Substitutions in a nanobody modeled against a Vibrio DUF2383 protein

The starting design was a 113-residue nanobody (VHH) modeled against a helical surface of a DUF2383 domain-containing protein from Vibrio.

Target sequence: MSNQNILSIVNLIKSGNIIYERAISNIKSDKMKNNLFDIYTVKKCAELKLRSLTYYAKNQQDEIPASYTINARERCIEAEEKNGTSNEDLYLMHLEGVEKKIISDIESLLTTTPNLEGKNKLQKVKNEMENCRDQIHRMREH

Starting nanobody: DVQLQASGGGSVQAGGSLRLSCVASQNLSQFVQLGWYRQVPGSQRERVALILEKFTFLAGSVEGRFTISRDNAKNSIYLQMNNLKPEDSAVYYCRAQTFDSYWGQGTQVTVSS

This is the structural model for those sequences.
């Protein structure tokens, strides 16, 4: 497994977590904030789990936020400025998209790297991200 | 390994105040989440107050009455409890989380009417 691929997934999680932070800060519904706070905790723990895999590489560093999330953040900021109204579905839409991208990237790495040290940990993180995606999807349906 | 030592519980009349303390054996900066939970017999532990990164969170039932804080120099987490009510009687547990959760041993709070 390429250390660069794991770093890419860590960067995506880390950059996506900024959207969670904005959602928690701007959404007014206490019930929704509680749900997002629980999901955000899982996301931060997943970030730490994957960072432990990157320390074995020693020669790589986490330098740049994932570009995938930059556009999502900009659109959320624009909506926040427009009327001060929280746009709950806009945040949830982008968060669901980030989770789908993370899951896809992990699955791609798992399928291309048999006999990988840390494969079990990466699989567990994938399962956790699938649960996060499903929770966000359910929040959007109501 | 990480150890948490909770203290500051006791008996108090309704309307009174208590301050709970929890001392960690390691630097607090290594934890993702720090917080206080409480439990009455026969119920699940319930979330009272959390610190996660730059966010703090209080359960609705204690908002405006309780304050969570931390002192990194003392490796300590605090719960200031004001205007206590009999419903606040419980065993209070501190928690610190990374990959795993670490729990304090609990400290009893009893509020009499």

Residues are numbered sequentially along each chain, without an antibody numbering scheme. The structures were computed, not measured, so every effect on binding is a prediction.

The nanobody's CDR2 residues Leu52, Phe55 and Phe57 gathered around target Phe37, with Leu52 and Phe55 also meeting Tyr40, while Glu53 formed a salt bridge with target Lys44. In CDR1, Val32 rested on target Lys44 and Gln33 hydrogen-bonded to target Thr41. Framework Arg47 paired with target Asp38, and Phe99 of CDR3 lay against target Leu48 and Lys49. Each variant was compared with its parent, the best design up to that point.

1. L52M left predicted binding unchanged. In CDR2, Leu52 had touched target Phe37, Tyr40 and Thr41; the more flexible methionine kept the aromatic partners but lost Thr41. Neighboring Glu53 also lost its contacts with target Tyr40 and Lys44, including the salt bridge, suggesting that this ion pair was not essential. Leucine was retained.

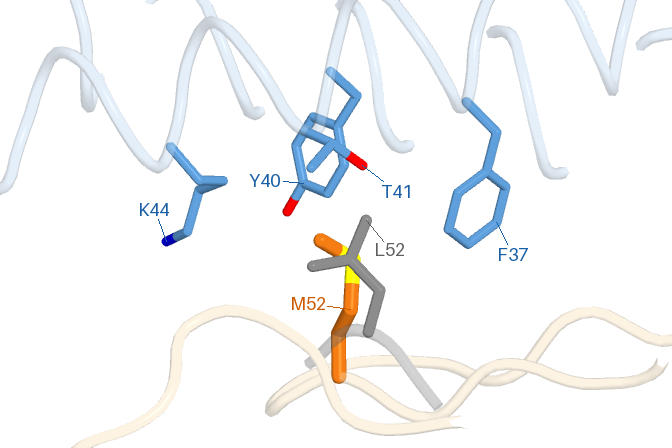
L52M beside target Phe37, Tyr40, Thr41 and Lys44, with the old side chain gray, the new one orange and target residues blue. Dashes in these pictures mark polar contacts in a single prediction; the text counts only contacts that most of the models share.

2. F57I was predicted to improve binding. The CDR2 phenylalanine had lain against target Asn34 and Phe37, whereas isoleucine touched only Phe37. The contacts did not explain the gain, although they indicated that an aromatic ring was unnecessary here. This variant became the parent.

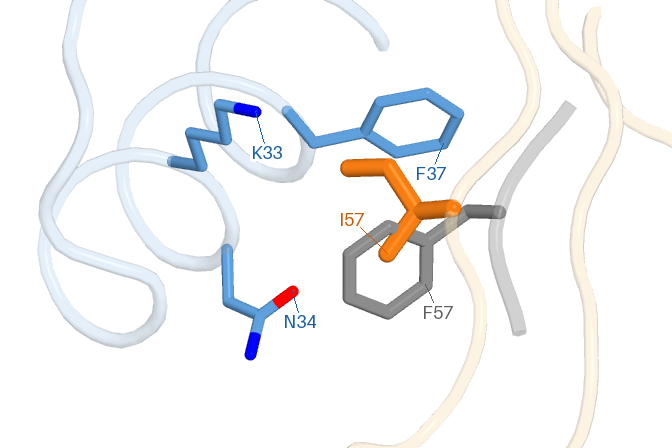
F57I with target Lys33, Asn34 and Phe37.

3. V32Q was predicted to be strongly deleterious. Val32 of CDR1 had nestled against target Lys44, Cys45 and Leu48, but the variant could not be placed on the target with confidence. A longer, polar side chain probably suited this largely nonpolar patch poorly, though no reliable structure was available to show how. Valine stayed.

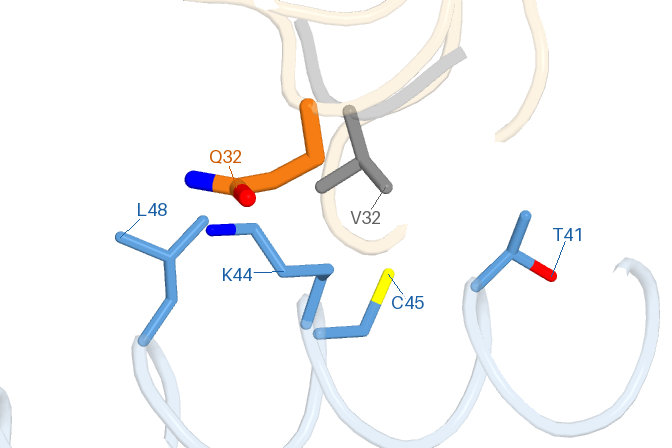
V32Q with target Thr41, Lys44, Cys45 and Leu48.

4. With I57L and F99V together, predicted binding was improved. Leu57 stayed on target Phe37 and restored contact with Asn34. In CDR3, the smaller Val99 kept target Lys49 but gave up Leu48. Leucine's different branching may have fitted better, or the bulk at position 99 may have been unhelpful; the effects could not be separated. Both substitutions were carried forward.

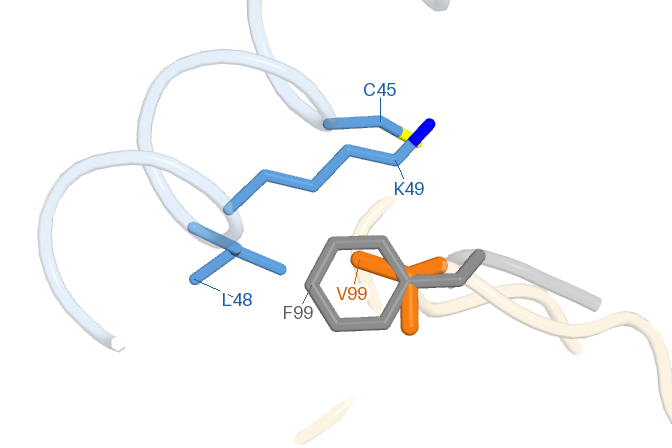
F99V with target Cys45, Leu48 and Lys49.

5. The L50F variant was expected to be a weaker binder. Both leucine and phenylalanine at this CDR2 position touched target Phe37. With the larger ring, however, binder Gln33 no longer packed against target Thr41 and Leu57 lost Asn34, although Glu53 gained Tyr40. The ring may have disturbed the fit of its neighbors, and it was not adopted.

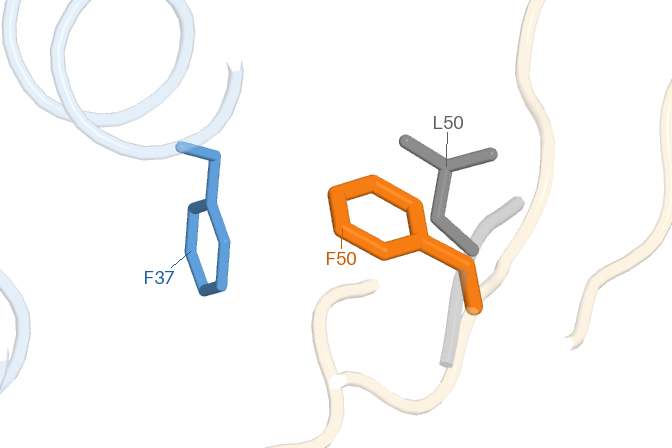
L50F with target Phe37.

6. Combining L50F, E53D and F55P in CDR2 sharply reduced predicted binding. Phe50 still met target Phe37. The shorter Asp53 preserved the salt bridge to target Lys44 but not the packing against it, and Pro55 kept Glu21 while losing Tyr40. Binder Gln33 and Leu52 both lost packing with target Thr41. The decline exceeded that of L50F alone, suggesting a further cost from one or both added substitutions. The parent stood.

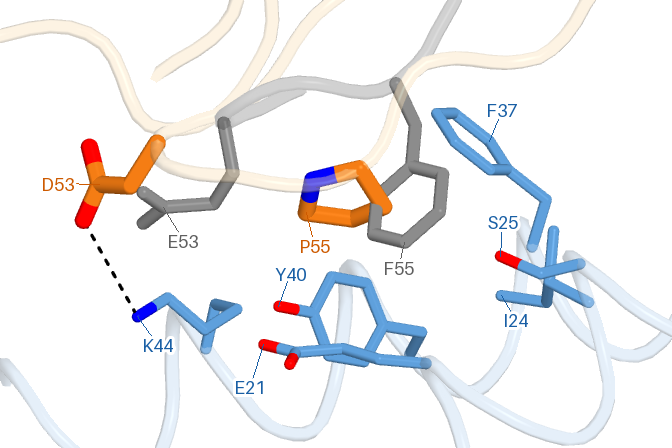
F55P and E53D with target Glu21, Ile24, Ser25, Phe37, Tyr40 and Lys44.

7. Q97L was predicted to be beneficial. This CDR3 position contacted target Cys45 both before and after the substitution. A cysteine side chain is fairly hydrophobic, so replacing a polar amide with leucine plausibly gave a better chemical match at the same spot. Leu97 became part of the parent.

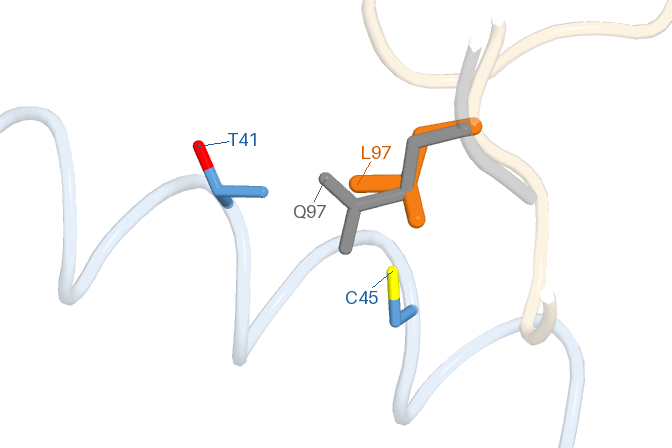
Q97L with target Thr41 and Cys45.

8. E53D, F55V and L57Y were together predicted to impair binding. Asp53 kept its salt bridge to target Lys44 and hydrogen-bonded to Tyr40, but sat near the like-charged Glu21. Val55 no longer reached target Tyr40, while Tyr57 kept Asn34 and Phe37. Binder Leu97 also lost target Cys45. Charge repulsion and lost packing may have outweighed the gains, which included a hydrogen bond from binder Arg47 to target Asn34. None was kept.

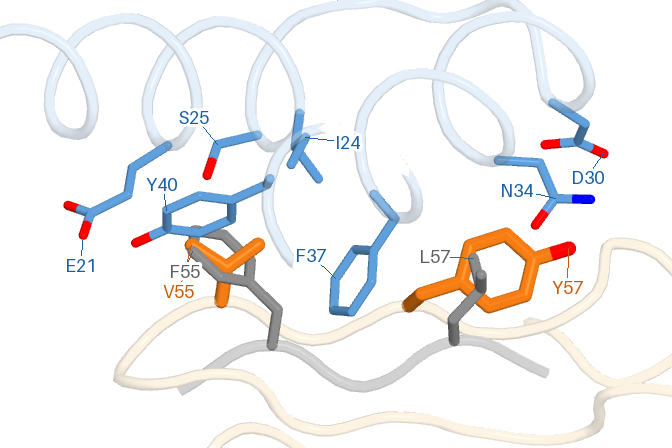
F55V and L57Y with target Glu21, Ile24, Ser25, Asp30, Asn34, Phe37 and Tyr40.

9. The variant carrying V32F and L57V was expected to be a much weaker binder. Phe32 touched the same target residues as valine had, and Val57 exchanged target Asn34 for Ile24 while keeping Phe37. Despite gains elsewhere, the Glu53 salt bridge disappeared, binder Phe55 lost target Ile24, and Leu97 lost Cys45. A bulky ring at position 32 may have shifted the interface, but L57V could also have contributed. The pair was discarded.

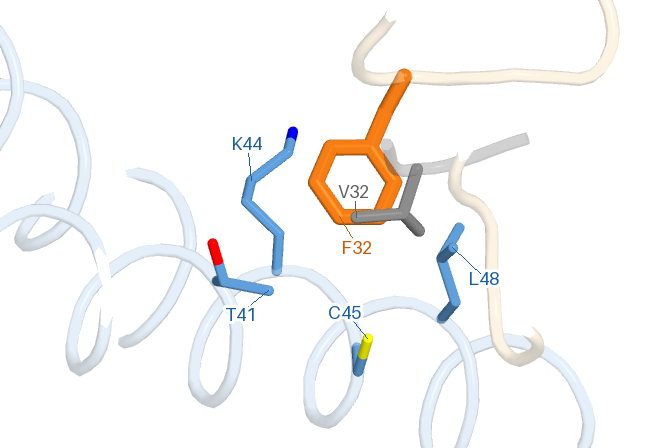
V32F with target Thr41, Lys44, Cys45 and Leu48.

10. L52N with L57W was predicted to be neutral. Asn52 only grazed target Phe37 and Tyr40, where leucine had packed, and Trp57 kept Phe37 but lost Asn34. The Glu53 salt bridge was absent, while binder Val32 reached target Thr41 and Lys54 reached Glu21. Gains and losses may have balanced, or both substitutions may simply have been tolerated. The parent remained in place.

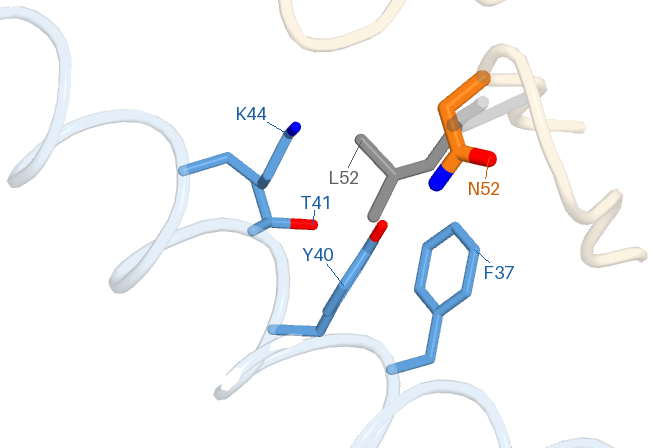
L52N with target Phe37, Tyr40, Thr41 and Lys44.

11. Predicted binding fell steeply with L50V and T98W. Val50 still contacted target Phe37. In CDR3, Thr98 had only brushed target Cys45 and Leu48, and the much larger tryptophan brushed Cys45 alone. These small contact changes did not account for the decline; a poorer fit at position 50 or strain in CDR3 was possible. Neither substitution was retained.

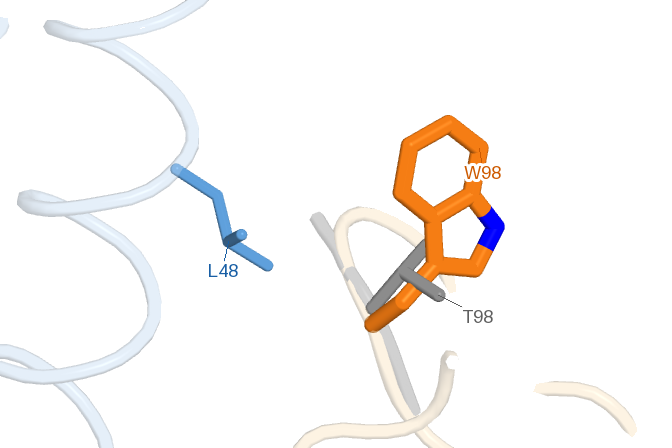
T98W with target Leu48.

12. L50G, L52N and F55Y in combination were predicted to be highly deleterious. Gly50 scarcely reached target Phe37, Asn52 made only glancing contact with Tyr40, and Tyr55 kept Glu21 but lost Ile24, Phe37 and Tyr40. The Glu53 salt bridge was lost, and binder Glu63 approached the like-charged target Asp30. Stripping so much nonpolar contact from the target's aromatic patch was a likely cause. The variant was set aside.

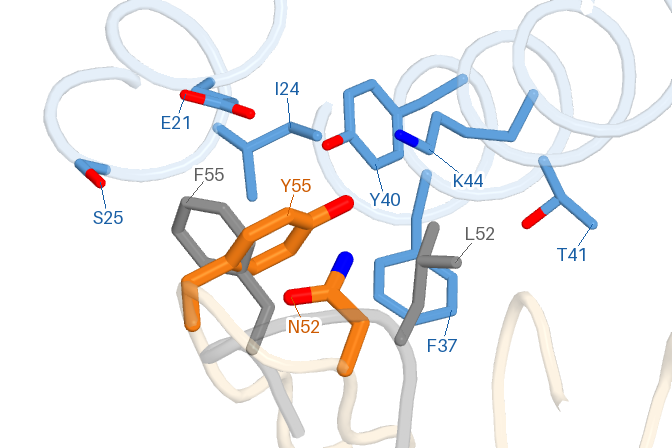
F55Y and L52N with target Glu21, Ile24, Ser25, Phe37, Tyr40, Thr41 and Lys44.

13. L50Y paired with F55S greatly reduced predicted binding. Tyr50 remained against target Phe37, but Ser55 merely skimmed Glu21 and Ser25, abandoning the surface of Ile24, Phe37 and Tyr40 that phenylalanine had covered. That loss probably mattered, although a ring at position 50 had already been unfavorable by itself. The parent was kept.

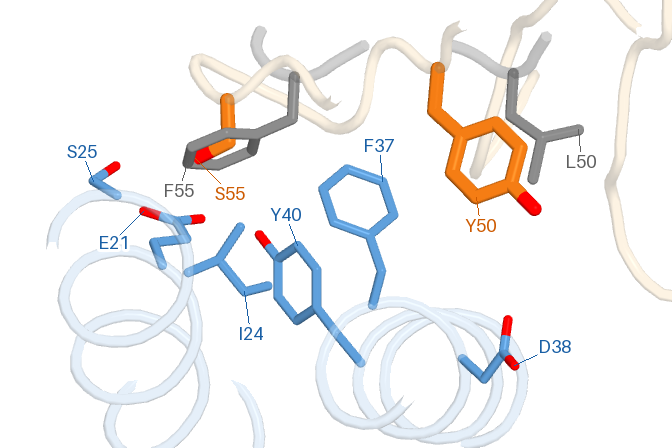
F55S and L50Y with target Glu21, Ile24, Ser25, Phe37, Asp38 and Tyr40.

14. After T98A, predicted binding was unchanged. Alanine, like threonine, lay at the fringe of target Cys45 and Leu48, so the threonine hydroxyl and methyl groups apparently contributed little. The parent kept Thr98.

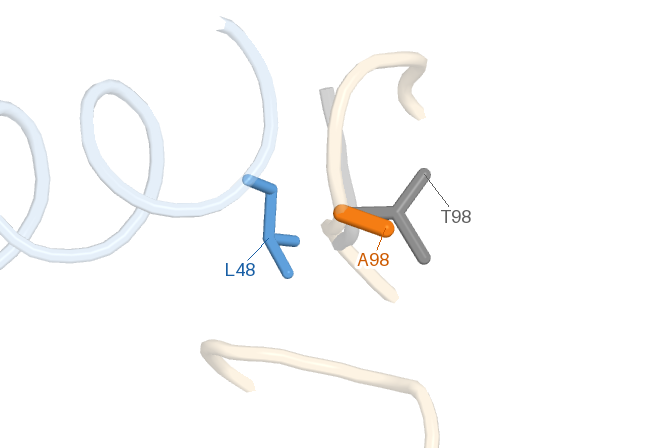
T98A with target Leu48.

15. S101E was predicted to be neutral. Neither serine nor glutamate at this CDR3 position made a consistent contact with the target, so the added charge presumably had no partner there. Binder Val99 picked up target Leu48 without evident benefit. Serine was retained.

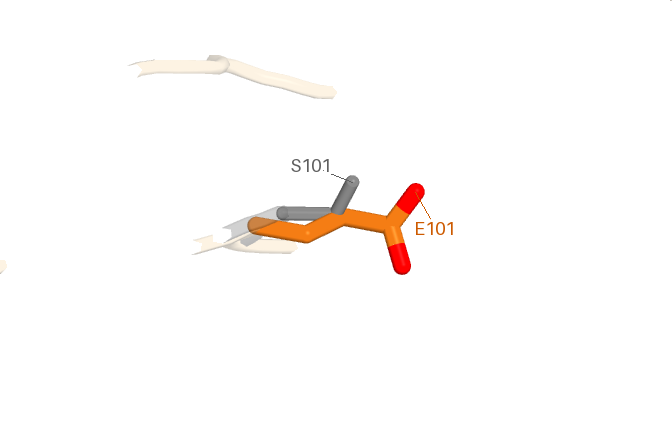
S101E, with no target residue close enough to be drawn.

16. Q33N and V99Y were jointly predicted to impair binding severely. The shorter Asn33 preserved the CDR1 hydrogen bond to target Thr41. Tyr99 kept target Lys49, added packing against Leu48 and hydrogen-bonded to its backbone. These contacts did not explain the decline, although binder Glu63 again came near target Asp30, a possible source of repulsion. Neither substitution was carried forward.

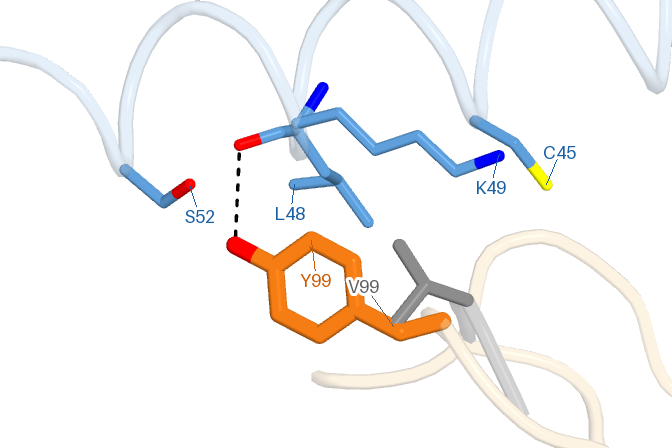
V99Y with target Cys45, Leu48, Lys49 and Ser52.

17. With L50I and T98E, the nanobody was expected to be a weaker binder. Ile50 still met target Phe37, and Glu98 stayed at the margin of Cys45 and Leu48. The contacts offered no explanation, though altered branching at position 50 or a charge beside a nonpolar patch could have been responsible. The parent was unchanged.

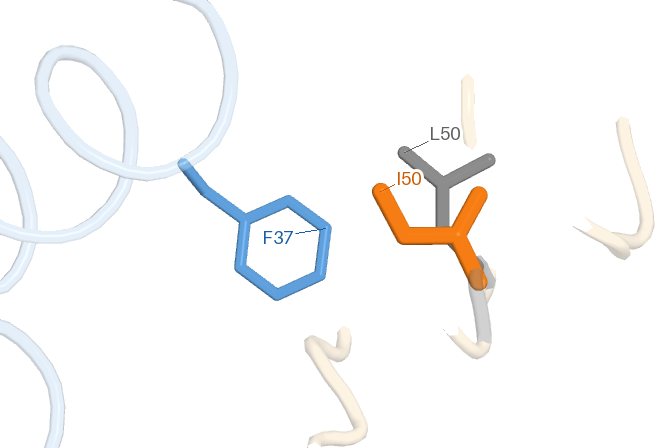
L50I with target Phe37.

18. L57W, L58Y and T98A together were predicted to improve binding. Trp57 packed against target Phe37 and hydrogen-bonded to Asn34, a pairing that suits an indole with its broad face and NH donor. Position 58 in CDR2 made no lasting target contact as leucine or tyrosine, and Ala98 remained peripheral. T98A alone had been neutral, pointing toward the CDR2 substitutions. Trp57 had lacked this hydrogen bond in variant 10, however, and an indirect effect of Tyr58 could not be excluded. All three were kept.

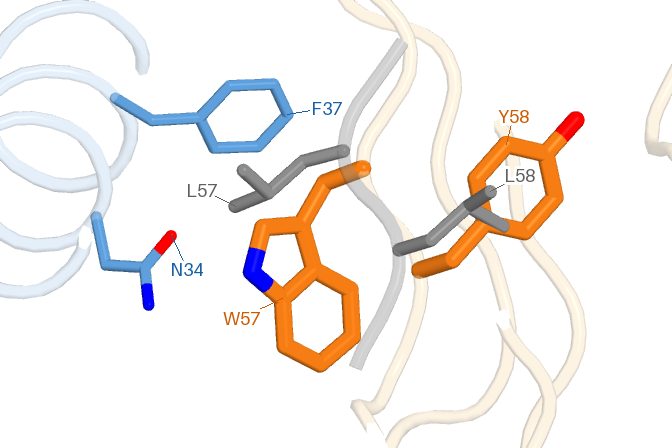
L57W and L58Y with target Asn34 and Phe37.

Variant 18 was the best design overall. It differed from the start by F57W, L58Y, Q97L, T98A and F99V, had a confidently modeled interface, and was expected to be a much stronger binder.

Final nanobody: DVQLQASGGGSVQAGGSLRLSCVASQNLSQFVQLGWYRQVPGSQRERVALILEKFTWYAGSVEGRFTISRDNAKNSIYLQMNNLKPEDSAVYYCRALAVDSYWGQGTQVTVSS

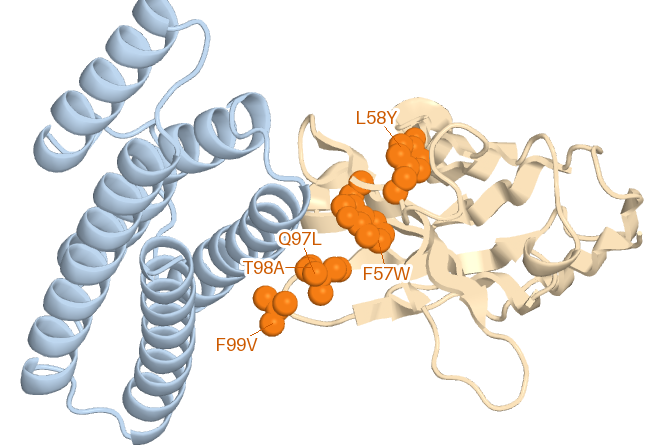
The final complex, with the target pale blue, the binder pale orange and side chains that differ from the start shown as orange spheres.

For this target, the predictions favored hydrophobic cover for two neighboring patches. Around target Ile24, Phe37 and Tyr40, the binder used Leu50, Leu52, Phe55 and Trp57. Every variant that replaced Leu50 or Phe55 had reduced predicted binding, although only L50F was examined alone. Position 52 was more tolerant, and position 57 accepted leucine or tryptophan, each able to reach target Asn34 as well as Phe37. Along target Cys45, Leu48 and Lys49, the favored binder side chains were aliphatic: a compact valine at 32, leucine at 97 and valine at 99, with a small residue at the peripheral position 98.

Polar pairs completed the interface: binder Gln33 with target Thr41, Arg47 with Asp38, and Glu53 with Lys44, though the last could be lost without a net predicted penalty. The predictions argued most directly against glutamine at position 32 and phenylalanine at 50. Less certainly, because the substitutions came in combination, they disfavored shrinking Phe55, placing bulky rings at 32, 98 or 99, and bringing acidic side chains near target Glu21 or Asp30.